Designing an antibody Fv against a helix-turn-helix protein

The target is a helix-turn-helix domain-containing protein from Pseudomonadota.

Target sequence: MQLSTSSDRRHVMDEKLFKELEANLKEAVKVAKGASKPKSIYVVLTPAQIKAIRASVNMSQASFARAFQLSTDTIKGWEQGKRKPDAAATNYLRLIRANPELVLKTLAA

Starting Fv, with the heavy chain (HC) and light chain (LC) each numbered sequentially: VH: QVQLVQSGAEVKKPGASVKVSCKASGYTSKYYFINWVRQAPGQGLEWIGVILFVGGSKWLDQKFKDRVTITVDKSTSTAYMELSSLRSEDTAVYYCARLDASDDSVYYWGQGTLVTVSS VL: EIVLTQSPATLSLSPGERATLSCRASESLSDDDSNILNWFQQKPGQPPKLLIHAVSSLASGVPSRFSGSGSGTDFTLTISSLEPEDFAVYFCQQDGERSSTFGGGTKVEIK

Nothing here comes from binding measurements: structures and effects alike are predicted.

Trial 1 combines HC L52I, G56K and D100H, and predicted binding is much weaker. HC L52 rests against target A67 and L104, whereas isoleucine, which branches closer to the backbone, keeps only A67. HC positions 56 and 100 still just graze target A108 and S63, respectively, and HC D104 loses its hydrogen bond to that serine. The mutations' effects cannot be separated, and the starting design remains the baseline.

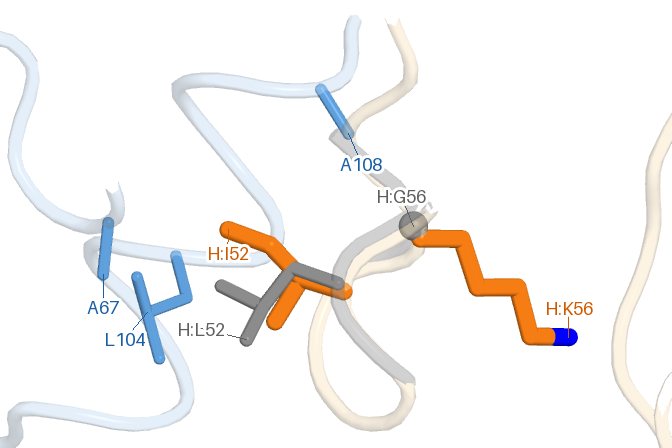
HC L52I and G56K with target A67, L104 and A108; old side chains are gray, new ones orange and target residues blue. Only one of the repeated predictions is pictured each time, with dashes for its possible hydrogen bonds; the text follows the consensus of the predictions, so the two can differ.

Trial 2 pairs HC Y31F with S57L. Predicted affinity falls. The phenylalanine keeps tyrosine's contacts with target V57, M59 and L104 and adds E101, while the leucine extends from target A108 to A67 and Q69. The hydrogen bond from HC D104 to target S63 disappears again. Broader contact does not by itself make a better design.

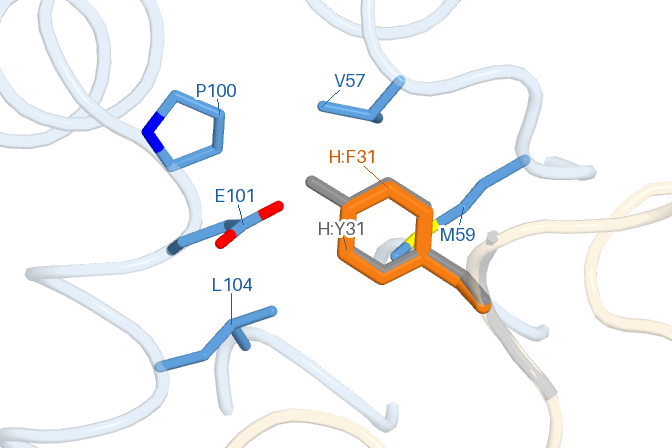
HC Y31F with target V57, M59, P100, E101 and L104.

Trial 3 makes HC S102L alone, which is expected to hurt badly. Serine lies against target N58, and leucine also reaches M59. Next door, however, the backbone of HC A101 loses hydrogen bonds to target S60 and S63, and LC E97 loses its packing with target S71. A branched hydrophobic group here may disturb how the loop sits.

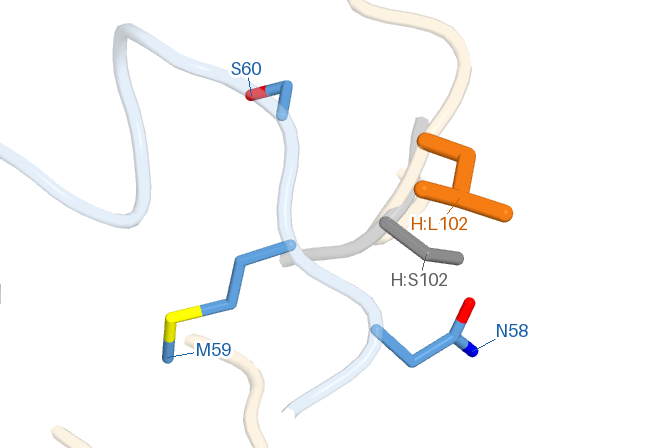
HC S102L beside target N58, M59 and S60.

Trial 4, HC L52D, leaves predicted affinity about the same, and the baseline stays. Aspartate only brushes target A67 and L104, where leucine fits closely, but HC S57 gains a hydrogen bond to the backbone of target A108. The polar gain may offset the lost hydrophobic contact.

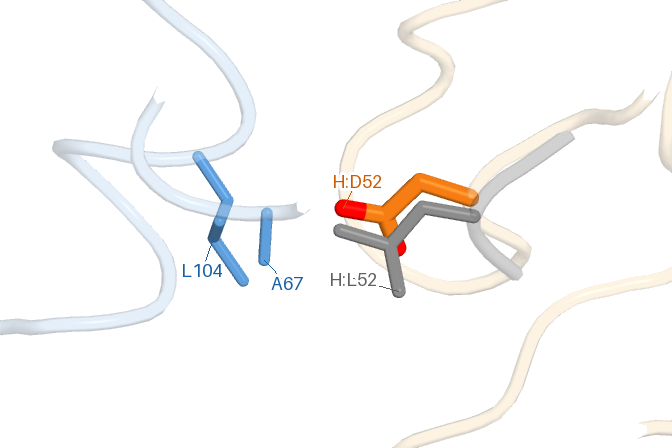
HC L52D with target A67 and L104.

Trial 5 introduces HC V106S. Predicted affinity rises, and this becomes the baseline. Neither side chain contacts the target steadily, and the contacts do not explain the gain. LC D33 even loses its packing against target K76, and HC D104 its hydrogen bond to target S63. That bond therefore looks dispensable, which makes it a poor explanation for trials 1 and 2.

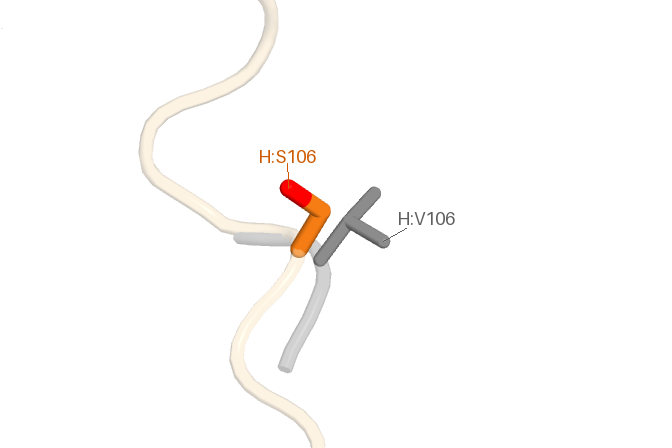
HC V106S, with no target residue near enough to draw.

Trial 6 brings together HC S102N, LC D95W and LC R98L, and predicted affinity decreases. The asparagine stays against target N58. Tryptophan replaces a salt bridge to target R66 with packing, leucine gives up the hydrogen bond from LC R98 to target Q69, and LC E97 loses its bond to the backbone of target T72. These polar losses are plausible causes, though none is isolated.

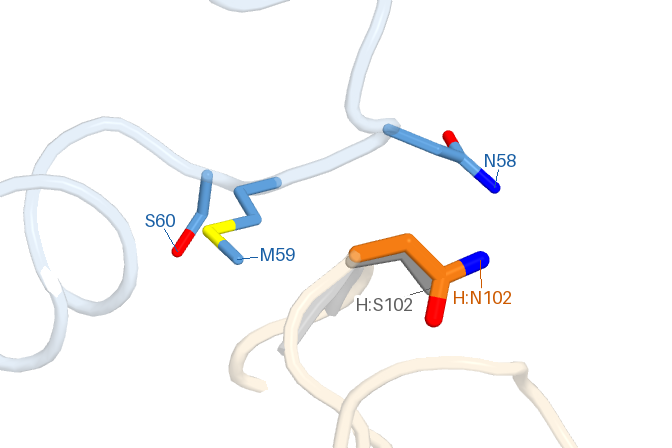
HC S102N beside target N58, M59 and S60.

Trial 7, with HC F33L and LC D95Y, is expected to give a much weaker binder. The HC F33 ring spans target S63, R66 and A67, while leucine reaches only R66. The new tyrosine lies against that arginine without aspartate's salt bridge. Losing both the broad ring contact and the charge pair may loosen the hold on this helix.

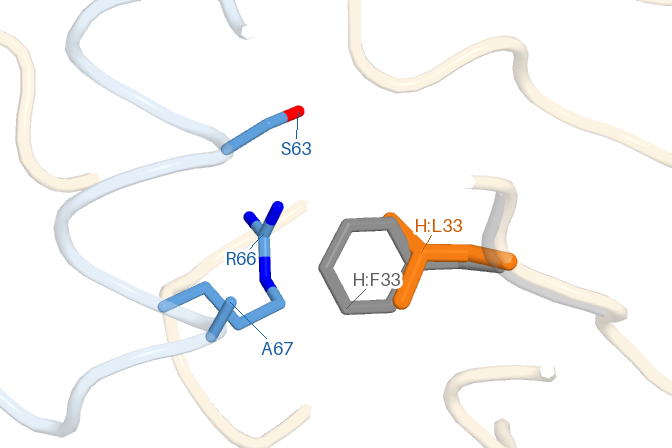
HC F33L with target S63, R66 and A67.

Trial 8 combines HC F53N, LC D32S and LC D95L. Predicted binding is stronger, and all three join the baseline. Serine removes a negative charge close to target D73, probably easing repulsion. Leucine trades the salt bridge with target R66 for packing, plausible because arginine has a long hydrocarbon stem. HC position 53 has no steady target contact before or after, but its neighbour V54 now reaches target L104. Credit cannot be divided, but the salt bridge also lost in trials 6 and 7 appears not to be essential.

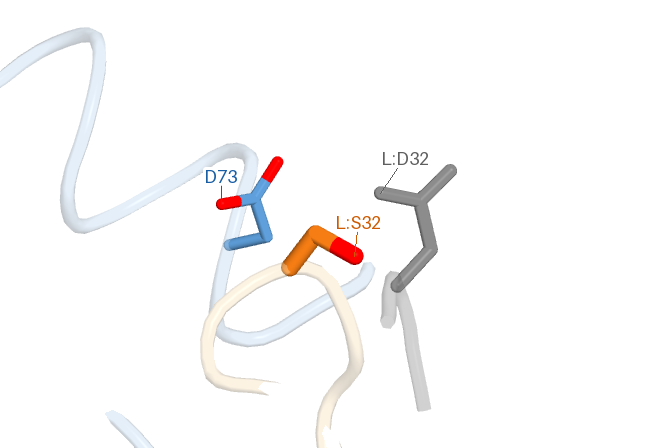
LC D32S near target D73, with the old binder laid onto the new pose.

Trial 9 pairs HC D100E with Y107W, and predicted affinity increases, so both are carried forward. Glutamate, like aspartate, only grazes target S63, and neither aromatic residue contacts the target steadily. Elsewhere, the backbone of LC D33 gains a hydrogen bond to target D73. The benefit may be indirect, through loop shape, and could come from either mutation.

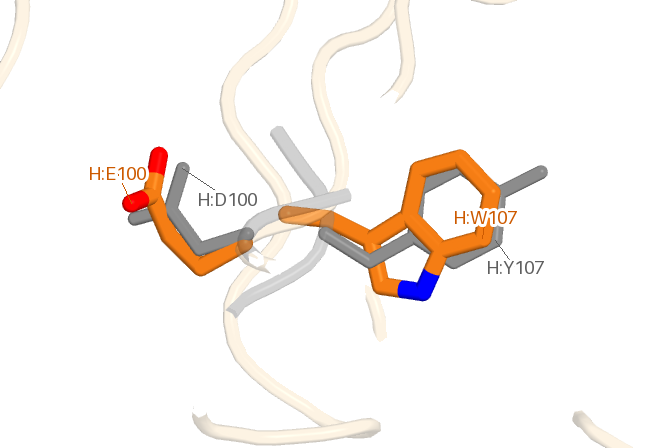
HC D100E and Y107W, with no target residue near enough to draw.

Trial 10 makes HC F33W, HC D104Y and LC S34P. Predicted affinity falls sharply. Tryptophan forms a hydrogen bond to target S63, and proline settles against target T72. Tyrosine meets target A62, S63 and R66 but abandons aspartate's hydrogen bond to S60. Meanwhile HC L52 loses target A67, HC V54 loses target L104, and HC A101 loses a backbone bond to target S60. The larger rings may win their contacts by displacing others.

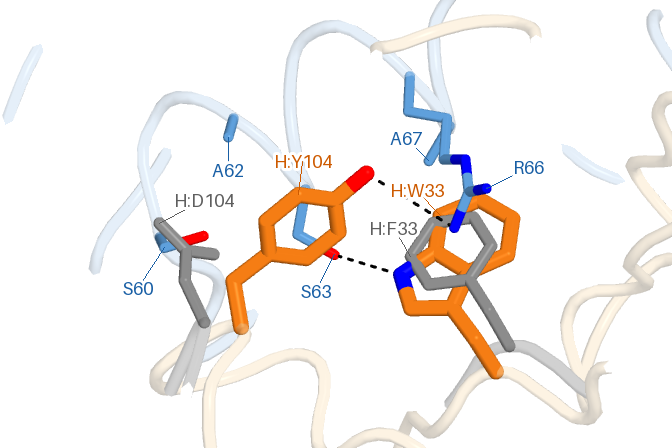
HC D104Y and F33W with target S60, A62, S63, R66 and A67.

Trial 11 tests HC S102K. Predicted binding is essentially unchanged, and the mutation is not kept. Lysine keeps the contact with target N58, although HC A101 loses a backbone bond to target S60. Size alone therefore seems not to explain trial 3. Flexible lysine preserves the bond from HC A101 to target S63, which is lost with leucine.

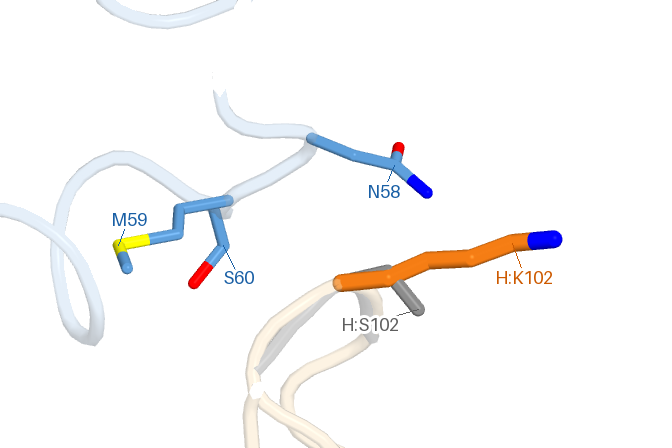
HC S102K beside target N58, M59 and S60.

Trial 12, HC E100N, is expected to hurt. Both residues merely skim target S63, so direct contacts do not account for the result. Asparagine is shorter and uncharged, and either difference could affect the loop or its electrostatic surroundings.

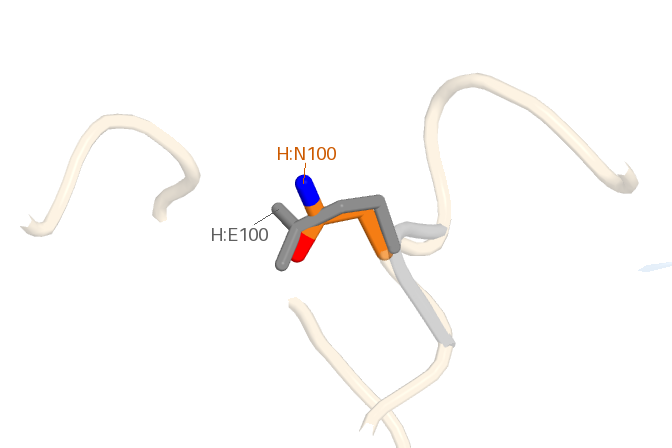
HC E100N, with no target residue near enough to draw.

Trial 13 combines HC G56Y, HC S57V and LC G96L, and predicted binding is far weaker. Tyrosine spreads over target L104, K105 and A108, valine meets target A67, and leucine keeps glycine's backbone bond to target R66. Yet HC K30 loses its salt bridge to target E101, HC Y31 loses target L104, and HC F33 loses target A67. The newcomers seem to compete for surface that is already well covered, and replacing glycines may also strain the loops.

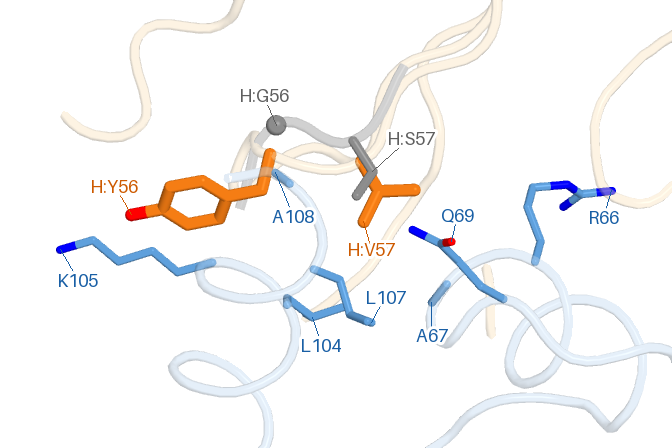
HC S57V and G56Y with target R66, A67, Q69, L104, K105, L107 and A108.

Trial 14 introduces HC Y31G, HC E100Q and LC G96R. Predicted affinity decreases greatly. The variant cannot be placed reliably on the target, so its contacts are unknown. Glycine removes the ring that covers target V57, M59 and L104, glutamine removes a negative charge, and arginine puts a positive charge where the baseline meets target R66. Any of these could contribute.

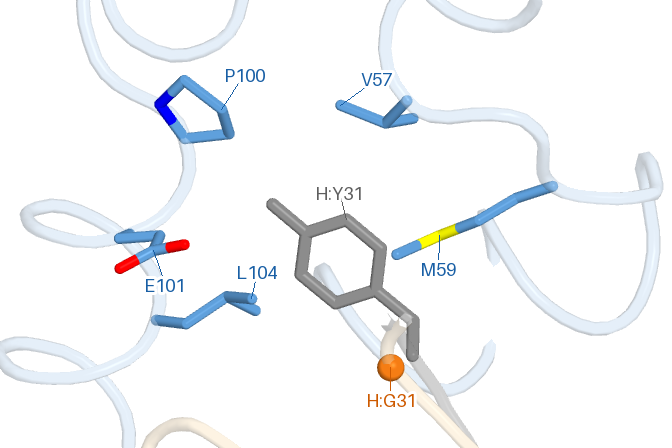
HC Y31G laid onto the earlier design's pose, with target V57, M59, P100, E101 and L104.

Trial 15 makes LC D33G, L95F and S99T, with little change in predicted affinity, so the baseline stands. Glycine gives up the salt bridge to target K76 and the backbone bond to target D73, but also removes a like charge beside D73, to which LC S34 now bonds. Phenylalanine lies against target R66 as leucine does, and LC position 99 still makes no steady contact.

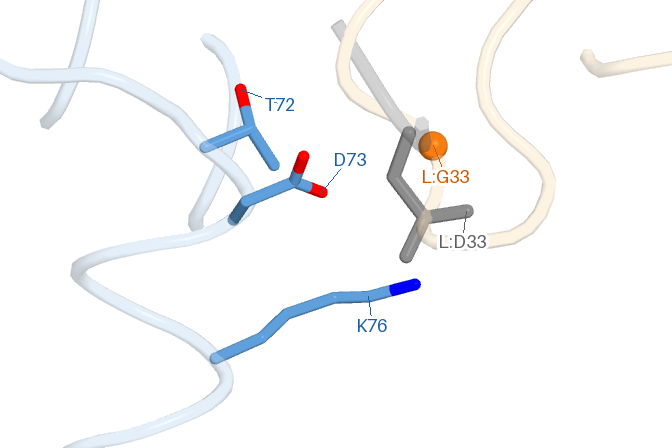
LC D33G with target T72, D73 and K76.

Trial 16 takes LC D33G alone. Predicted binding again holds level, and aspartate is retained. Glycine only brushes target T72 and K76, while LC S32 gains contact with target D73. Aspartate's attraction to target K76 and repulsion from D73 may roughly cancel, a reminder to judge a salt bridge together with its neighbours.

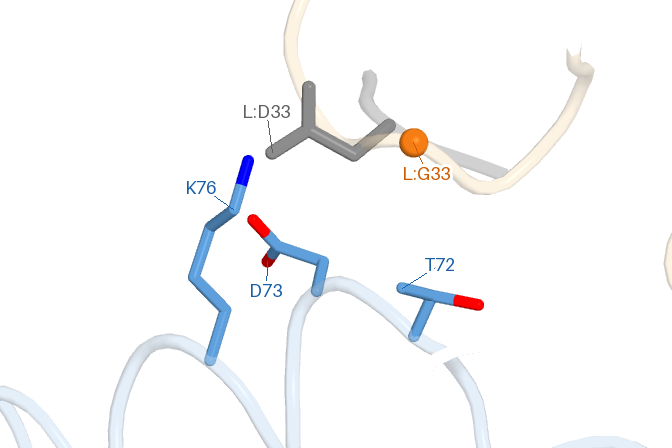
The single mutation LC D33G with target T72, D73 and K76.

Trial 17, HC D104S, is expected to yield a far weaker binder. Serine keeps a hydrogen bond to target S60, but HC W59 loses contact with target Q69, and LC E97 with target R66. The local contact does not explain so large an effect. Aspartate's charge may make a better hydrogen bond or help hold the loop in place.

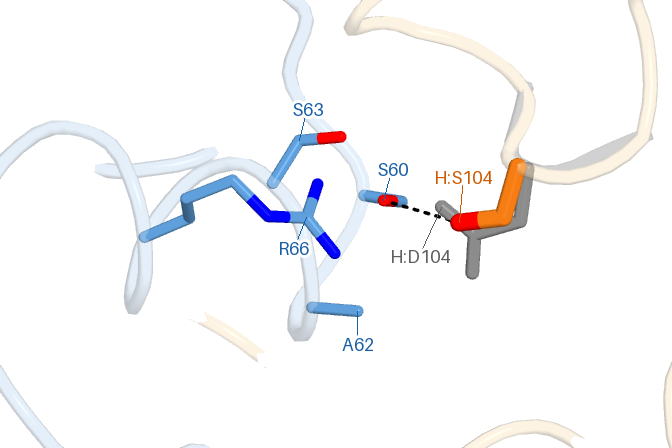
HC D104S with target S60, A62, S63 and R66.

Trial 18 pairs HC F33E with E100I, and predicted affinity falls. Glutamate forms a salt bridge with target R66 but loses the ring's contacts with S63 and A67. LC G96 and E97 lose their interactions with that arginine, and HC L52 loses target L104. Isoleucine, like the glutamate it replaces, only grazes target S63. The new charge pair apparently cannot repay the combined losses.

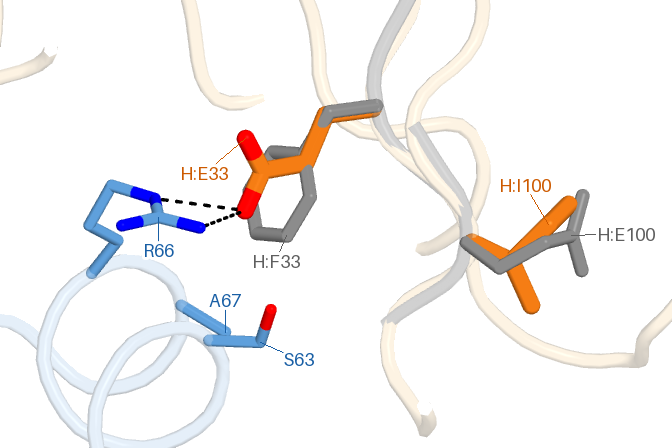
HC F33E and E100I with target S63, R66 and A67.

The best design overall is the baseline from trial 9, with much stronger predicted binding than the start. It carries HC F53N, D100E, V106S and Y107W, and LC D32S and D95L.

Final sequence: VH: QVQLVQSGAEVKKPGASVKVSCKASGYTSKYYFINWVRQAPGQGLEWIGVILNVGGSKWLDQKFKDRVTITVDKSTSTAYMELSSLRSEDTAVYYCARLEASDDSSWYWGQGTLVTVSS VL: EIVLTQSPATLSLSPGERATLSCRASESLSDSDSNILNWFQQKPGQPPKLLIHAVSSLASGVPSRFSGSGSGTDFTLTISSLEPEDFAVYFCQQLGERSSTFGGGTKVEIK

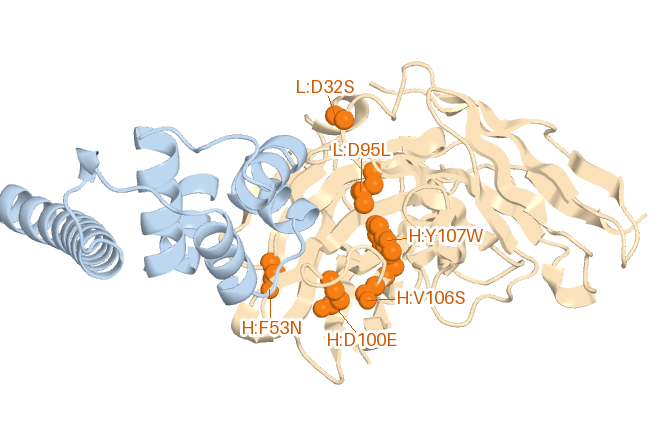
The whole final complex, with the target pale blue, the binder pale orange and side chains that differ from the start as orange spheres.

Against this target, the predictions favor keeping aromatic rings at HC Y31, over target V57, M59 and L104, and at HC F33, across target S63, R66 and A67. HC L52 and V54 add hydrophobic cover for target L104, although aspartate is tolerated at HC 52, and HC K30 pairs with target E101. Around target S60 and S63, they favor an undisturbed HC A101 backbone, aspartate at HC 104, and serine or lysine rather than leucine at HC 102. An acidic residue appears preferable at HC 100, and serine over valine at HC 106, despite little or no direct contact.

On the light chain, the favored design surrounds target R66 with a nonpolar side chain at LC 95, the LC G96 backbone and LC E97, which also bonds to target T72. It places a neutral residue at LC 32, near target D73, while LC 33 accepts aspartate or glycine. The predictions discourage removing the central rings or adding bulk around HC 56, 57 and 104, where combined mutations gain new contacts at the expense of established ones.